Scientist: The target is large ribosomal subunit protein bL27c.

Target sequence: MAHKKGSGSTKNGRDSTSKRLGIKKYGGHLVNPGNIIVRQRGSKFKPGFNVSQGKDYTIFSLVSGIVRFEGSCKKKMKISVYPI

Starting minibinder sequence: GPKVKVSNFSDDLNSRIVRELLKIINSVGEEQDKQSGAAARHRDRLIDLMMELVFYIADDEDIPEALLDQIEAAAARVPLFESRVNAVLAKLR

Co-folded model of the target and the binder:
């Protein structure tokens, strides 16, 4: 059965995955401790400086500061928060 | 639907595309604190779509051309970034 793609190897379950992922705080955005930055289903982004990842892979800040999305390749994407 | 094969791109090209997308996402986010309303909704939509594209590339997944079309349409509503976004899309097409 090639149910996907034809359509269906959007193995990503387009609508469910896309709707659950989301940036809650953008780059340059000021955040406080505990603010959620990204909701994700897997570890697409890793926690960088002053950031932690919850059991559900949610990325959140540990400090007050400015959000930066950082990365140079598909396996080195991270989110950091830099204190002002 | 039709797709762009990410596995046909070199790791170097993929890295440059991801880096440029993240730079745009950071730049668009820096603009977001200025306003809410329709302009903010257009920026949020563009950012969400661009992040979805980053995820496809990061996972070595073939990219739906419909996603690229959606990004192009969203970028047209965010003129400050439209040309940068379209330049990245052109590398995928």
């Amino acid at each position: 059965m090639a149910h996907k793609k034809g359509s269906g190897s959007t193995k990503n379950g387009r609508d469910s995955t896309s709707k659950r992922l989301g940036i809650k705080k953008y780059g340059g955005h000021l955040v406080n401790p505990g603010n959620i930055i990204v909701r994700q289903r897997g570890s697409k982004f890793k926690p960088g400086f002053n950031v932690s990842q919850g059991k559900d892979y949610t990325i959140f800040s540990l400090v007050s500061g400015i959000v930066r999305f950082e990365g140079s390749c598909k396996k080195k994407m991270k989110i950091s928060v830099y204190p002002i | 639907g039709p797709k762009v094969k990410v596995s046909n791109f070199s790791d170097d090209l993929n890295s440059r595309i991801v880096r440029e997308l993240l730079k745009i996402i950071n730049s668009v986010g820096e603009e977001q604190d200025k306003q809410s309303g329709a302009a903010a909704r257009h920026r949020d939509r563009l950012i969400d779509l661009m992040m979805e594209l980053v995820f496809y590339i990061a996972d070595d997944e073939d990219i739906p051309e419909a996603l690229l079309d959606q990004i192009e349409a969203a970028a047209a509503r965010v003129p400050l970034f439209e040309s940068r976004v379209n330049a990245v899309l052109a590398k995928l097409r």

All structures and binding effects here are computed predictions, not laboratory measurements.

What happens with G29M in the binder's first helix and M51Y in its second?

Colleague: That mutant underperforms in silico. Binder G29 grazes target Y26 and G27, while M51 rests against the target's hydrophobic I23, F45 and F69. The mutant has no reliable pose. Either larger side chain could crowd the interface, and the starting design remains the parent.

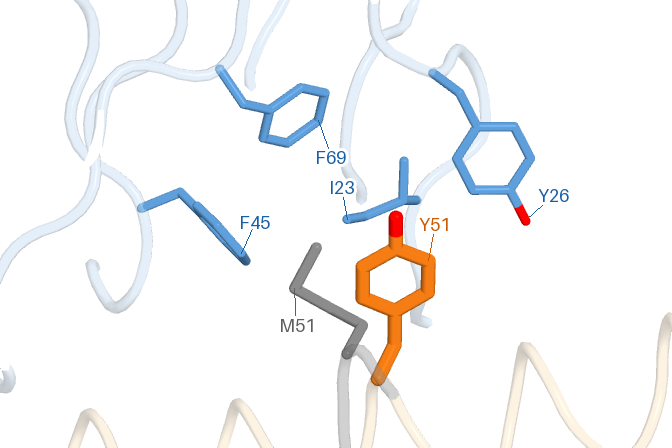
M51Y near target I23, Y26, F45 and F69, with the old side chain gray, the new one orange and target residues blue. Each close-up shows one of several predicted models, with close polar atoms joined by dashes; only those that persist from model to model count as bonds in the text.

Scientist: How about L22F in helix 1 with R43S in helix 2?

Colleague: The pair is predicted to be neutral, so the parent stays. Binder L22 contacts target F45 and M77; phenylalanine keeps M77 and trades F45 for F69, E70 and G71. Position 43 makes no lasting contact either way. Losses elsewhere, including binder D60's salt bridge to target K74, may offset the ring's wider reach.

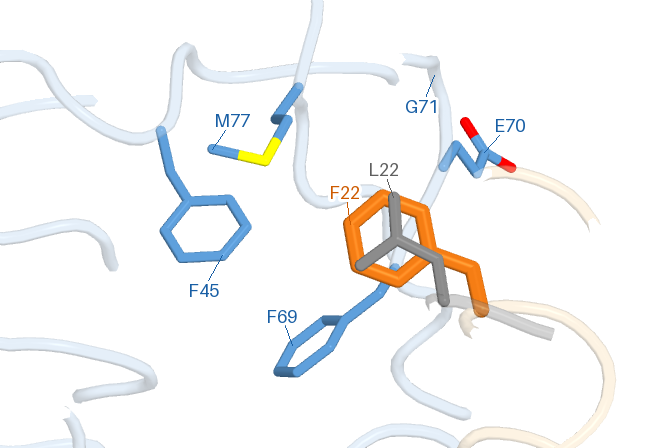
L22F with target F45, F69, E70, G71 and M77.

Scientist: And D59Q, at the end of helix 2?

Colleague: The calculation disfavors it. Binder D59 forms a salt bridge with target K44, which uncharged glutamine cannot do. The mutant cannot be placed with confidence, but the result suggests the charge matters.

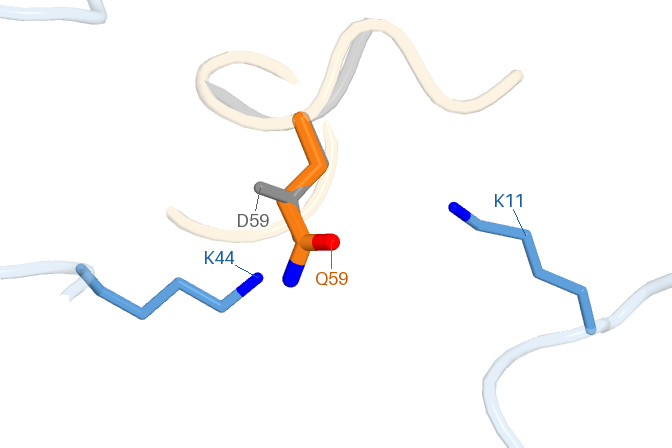
D59Q overlaid on the parent's pose, with target K11 and K44.

Scientist: What about D44W and V54Q, both in helix 2?

Colleague: Together they are predicted to be deleterious. Binder D44 hydrogen-bonds to target Y26, and V54 lies against target M77. A bulky indole or the loss of a small hydrophobic group could be responsible, but no dependable pose emerges.

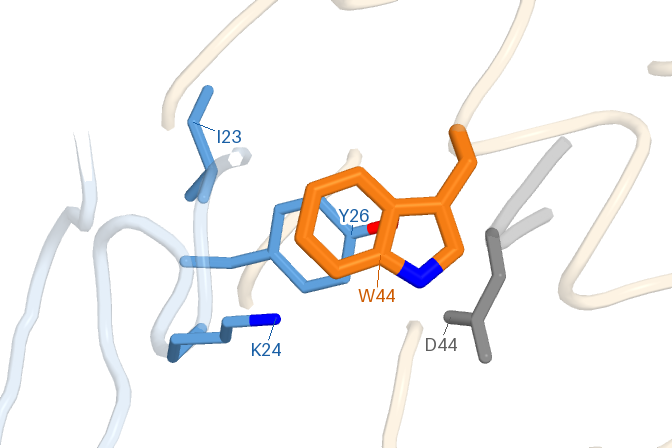
D44W beside target I23, K24 and Y26.

Scientist: And I47K with A58S, on the same helix?

Colleague: This mutant underperforms the parent in silico. Binder I47 leans on target Y26, and A58 on target K74. Both edits put polar groups where nonpolar ones made contact, a plausible cost, though the mutant's placement is uncertain.

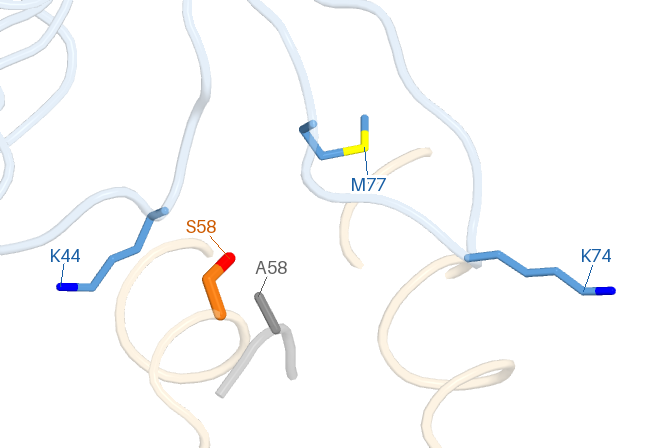
A58S with target K44, K74 and M77.

Scientist: What does F55L do in helix 2?

Colleague: It is predicted to stabilize the complex, and this mutant becomes the parent. Leucine retains phenylalanine's contacts with target L21 and K44 but gives up F45, while binder M51 now reaches target L21. The smaller hydrophobic side chain may let the helix settle more comfortably.

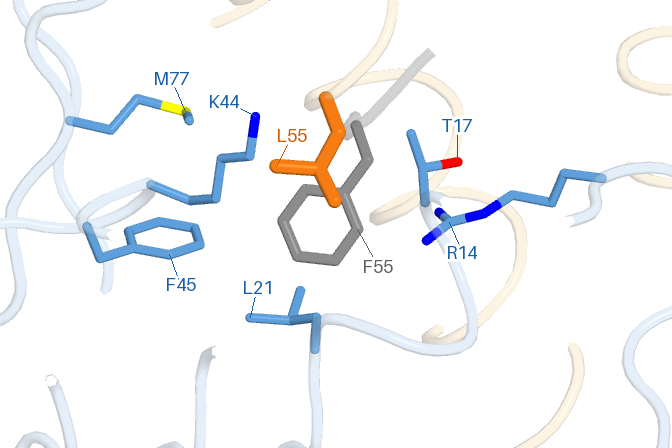
F55L among target R14, T17, L21, K44, F45 and M77.

Scientist: How does D33Q in helix 1 fare?

Colleague: It strongly outperforms the parent in silico and is carried forward. The aspartate has no consistent partner, whereas glutamine hydrogen-bonds to the backbone of target G28 and rests against H29. Its extra length and ability to donate hydrogen bonds probably suit that site. Binder Y56 also gains contact with target K19.

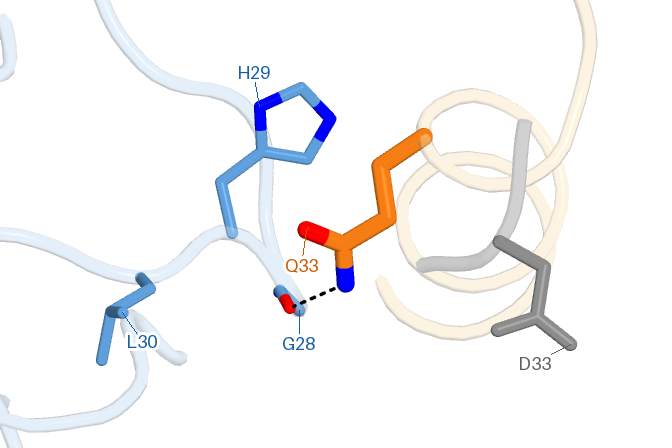
D33Q with target G28, H29 and L30, the old binder overlaid on the new pose.

Scientist: What about N14Q in helix 1 with D44E in helix 2?

Colleague: The pair is disfavored by the calculation. Binder N14 only skims target S72, while Q14 hydrogen-bonds to target K74. Binder E44 still touches target Y26 but loses aspartate's hydrogen bond, and binder S15, V18 and R19 lose contact with target S72. Those losses may outweigh the gains.

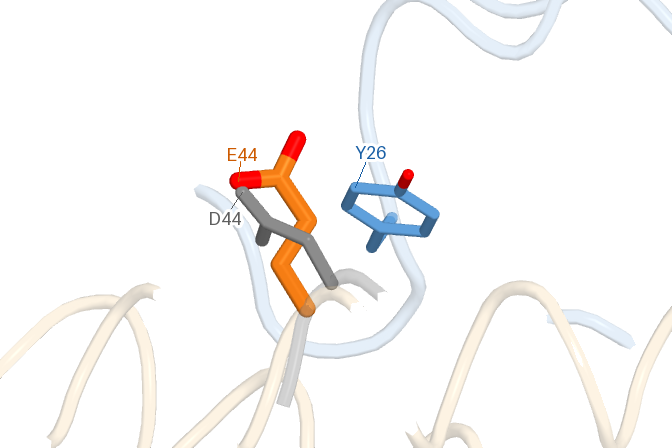
D44E, from the mutant with N14Q, beside target Y26.

Scientist: And D44E alone?

Colleague: It is predicted to be strongly deleterious. Glutamate holds no stable contact with target Y26, and binder E30's backbone bond to target G27 and N26's packing against target F69 disappear. The charge is unchanged, so the extra methylene seems a poor fit in this parent.

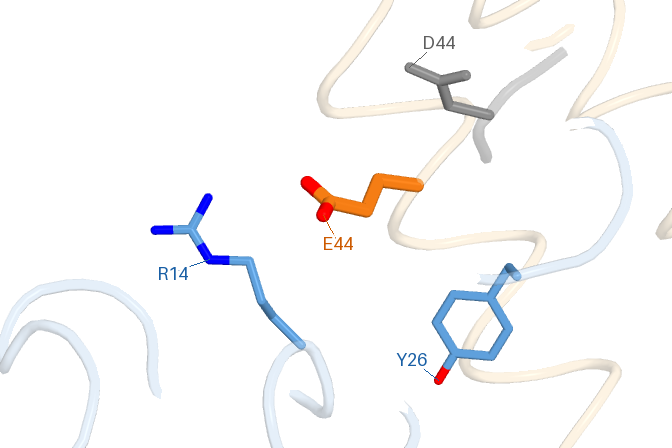
D44E with target R14 and Y26.

Scientist: Suppose D44E comes with N14L?

Colleague: That mutant underperforms by a wide margin in silico. Leucine replaces an amide that scarcely meets target S72, and the aspartate bonded to target Y26 is gone. With no trustworthy pose, contacts cannot explain the result, though it resembles D44E alone.

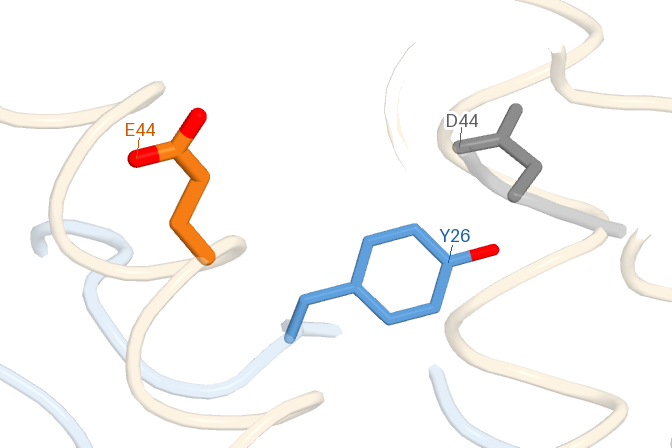
D44E, from the mutant with N14L, overlaid on the parent's pose beside target Y26.

Scientist: And D44E with Q32H in helix 1?

Colleague: This combination is predicted to be neutral and is not kept. Both new side chains touch target Y26, but the hydrogen bonds from binder Q32 to target H29 and from D44 to target Y26 are lost. Binder Q33 picks up a bond to H29, which may compensate.

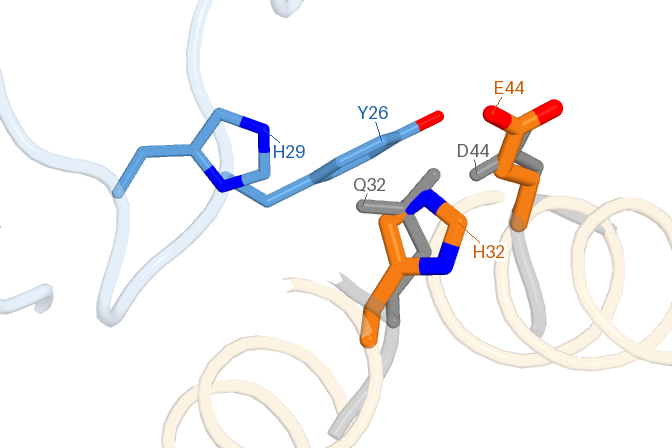
Q32H and D44E with target Y26 and H29.

Scientist: What about D44E with I25S in helix 1?

Colleague: The calculation favors this mutant, and both edits enter the parent. Binder I25 has no persistent contact, and serine just brushes target G27. Binder E44 lies against target Y26, while binder D48 takes over the hydrogen bond to it. Perhaps the smaller residue at 25 permits a shift that accommodates glutamate, but I25S is never tested alone.

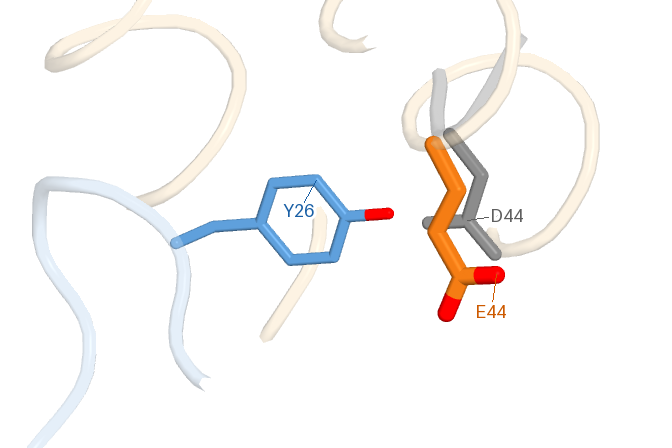
D44E, from the mutant with I25S, beside target Y26.

Scientist: How does R19K in helix 1 compare?

Colleague: It performs about the same in silico, so arginine stays. Binder R19 rests on target S72, whereas lysine only grazes target G71. Helix 2 also loses its contacts with the target's K19, suggesting these interactions are dispensable.

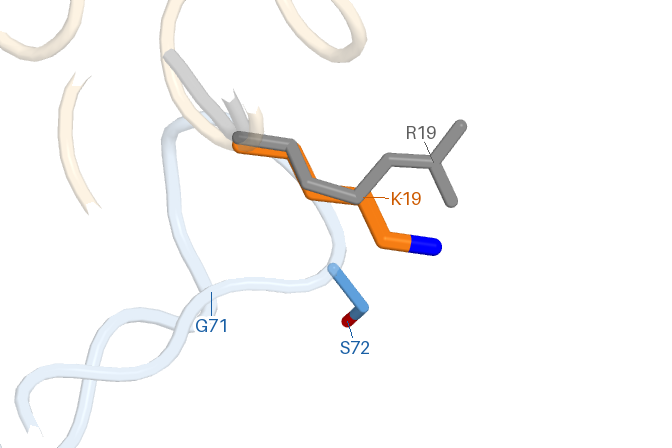
R19K near target G71 and S72.

Scientist: And N14Q with S15D, neighbors in helix 1?

Colleague: They are predicted to be beneficial, and both are kept. In the parent, these positions hardly engage the target. Now binder Q14 packs and hydrogen-bonds with target K74, while D15 touches target C73 and bonds to the K74 backbone. An acid plausibly suits this lysine-rich stretch, though neither edit can take sole credit. Binder L55 and D59 also switch from target K19 to R20.

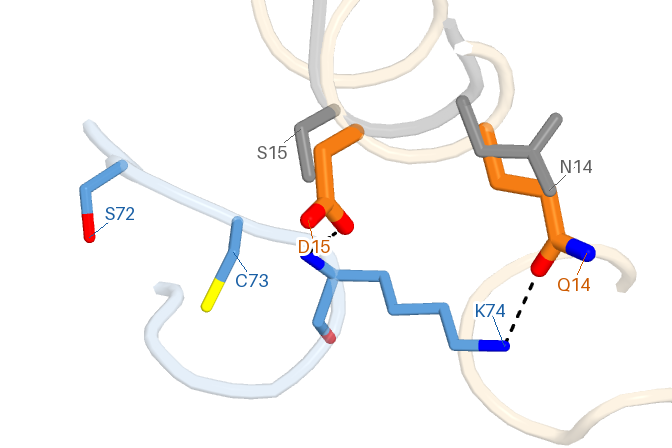
S15D and N14Q with target S72, C73 and K74.

Scientist: What does N26R do in helix 1?

Colleague: It is predicted to destabilize the complex greatly. Binder N26 fits against target R68 and F69 and hydrogen-bonds to the F69 backbone. Arginine is longer and could be repelled by R68, although the mutant yields no reliable pose to check.

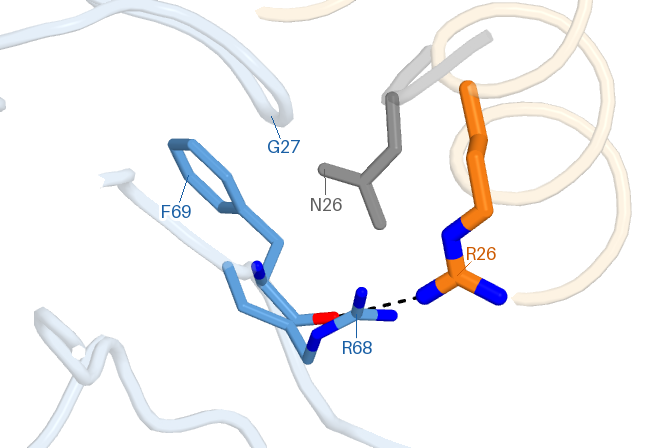
N26R with target G27, R68 and F69.

Scientist: And N26W?

Colleague: It is heavily disfavored by the calculation. Tryptophan spreads over target G27, G28, I66 and R68, but the bond to F69 disappears, as does binder E30's backbone bond to G27. Broader packing apparently cannot replace the compact amide's fit.

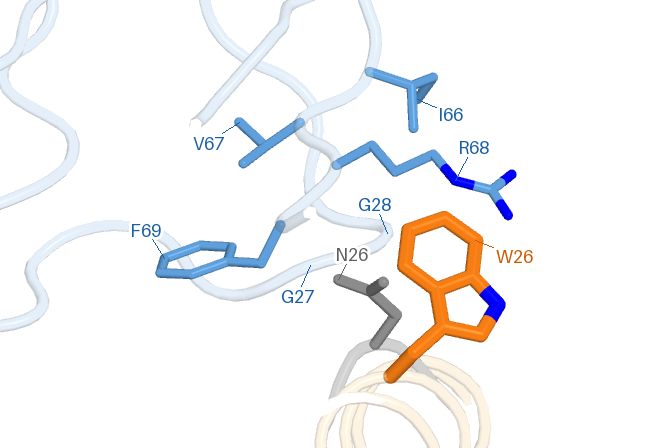
N26W among target G27, G28, I66, V67, R68 and F69.

Scientist: What about I57Q in helix 2?

Colleague: It underperforms severely in silico. Either residue only brushes target K74, so local contacts do not explain this. Binder Q14 loses its packing against K74, and binder G29 and Q32 lose hydrogen bonds to target H29. Isoleucine may support the binder's own fold.

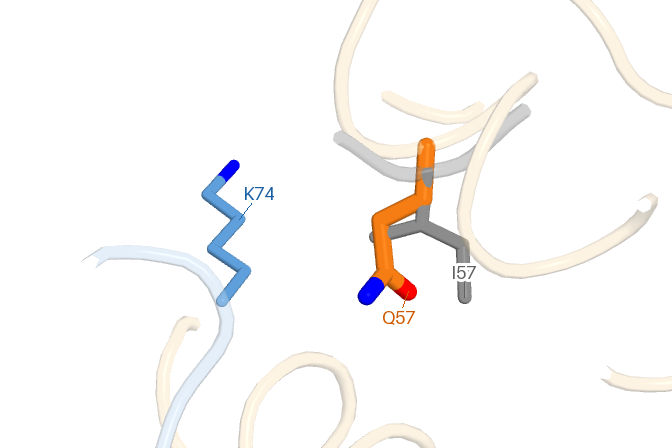
I57Q near target K74, the old binder overlaid on the new pose.

Scientist: Which design comes out best overall?

Colleague: The one carrying N14Q, S15D, I25S, D33Q, D44E and F55L, which far outperforms the start in silico.

Its sequence: GPKVKVSNFSDDLQDRIVRELLKISNSVGEEQQKQSGAAARHRERLIDLMMELVLYIADDEDIPEALLDQIEAAAARVPLFESRVNAVLAKLR

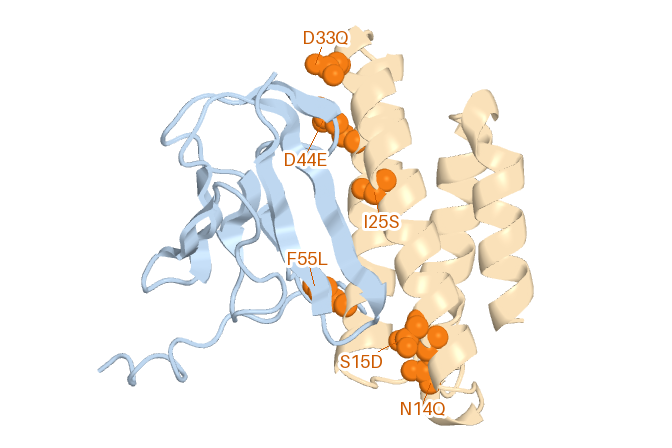
The final complex, with the target pale blue, the binder pale orange and side chains that differ from the start as orange spheres.

Scientist: So what does this target want from a binder?

Colleague: The predictions favor a hydrophobic center, with binder V18, L22, M51 and V54 covering target L21, I23, F45, F69 and M77, and leucine over phenylalanine at 55. Around it, they favor polar side chains that reach the target's backbone: asparagine at 26 for F69, glutamine at 33 for G28, and aspartate at 15, paired with glutamine at 14, for K74. Binder acids E52, D59 and E61 complement target R20, with D59 also bridging to K44. Target Y26 takes packing from binder I47 and a hydrogen bond from an aspartate, at 48 in the final design.

The predictions argue against bulky residues at binder position 26 and glutamine at 57 or 59. The pairs G29M with M51Y, D44W with V54Q, and I47K with A58S are also disfavored. Glutamate at 44 depends on its company: strongly disfavored alone, tolerated with Q32H and favored with I25S.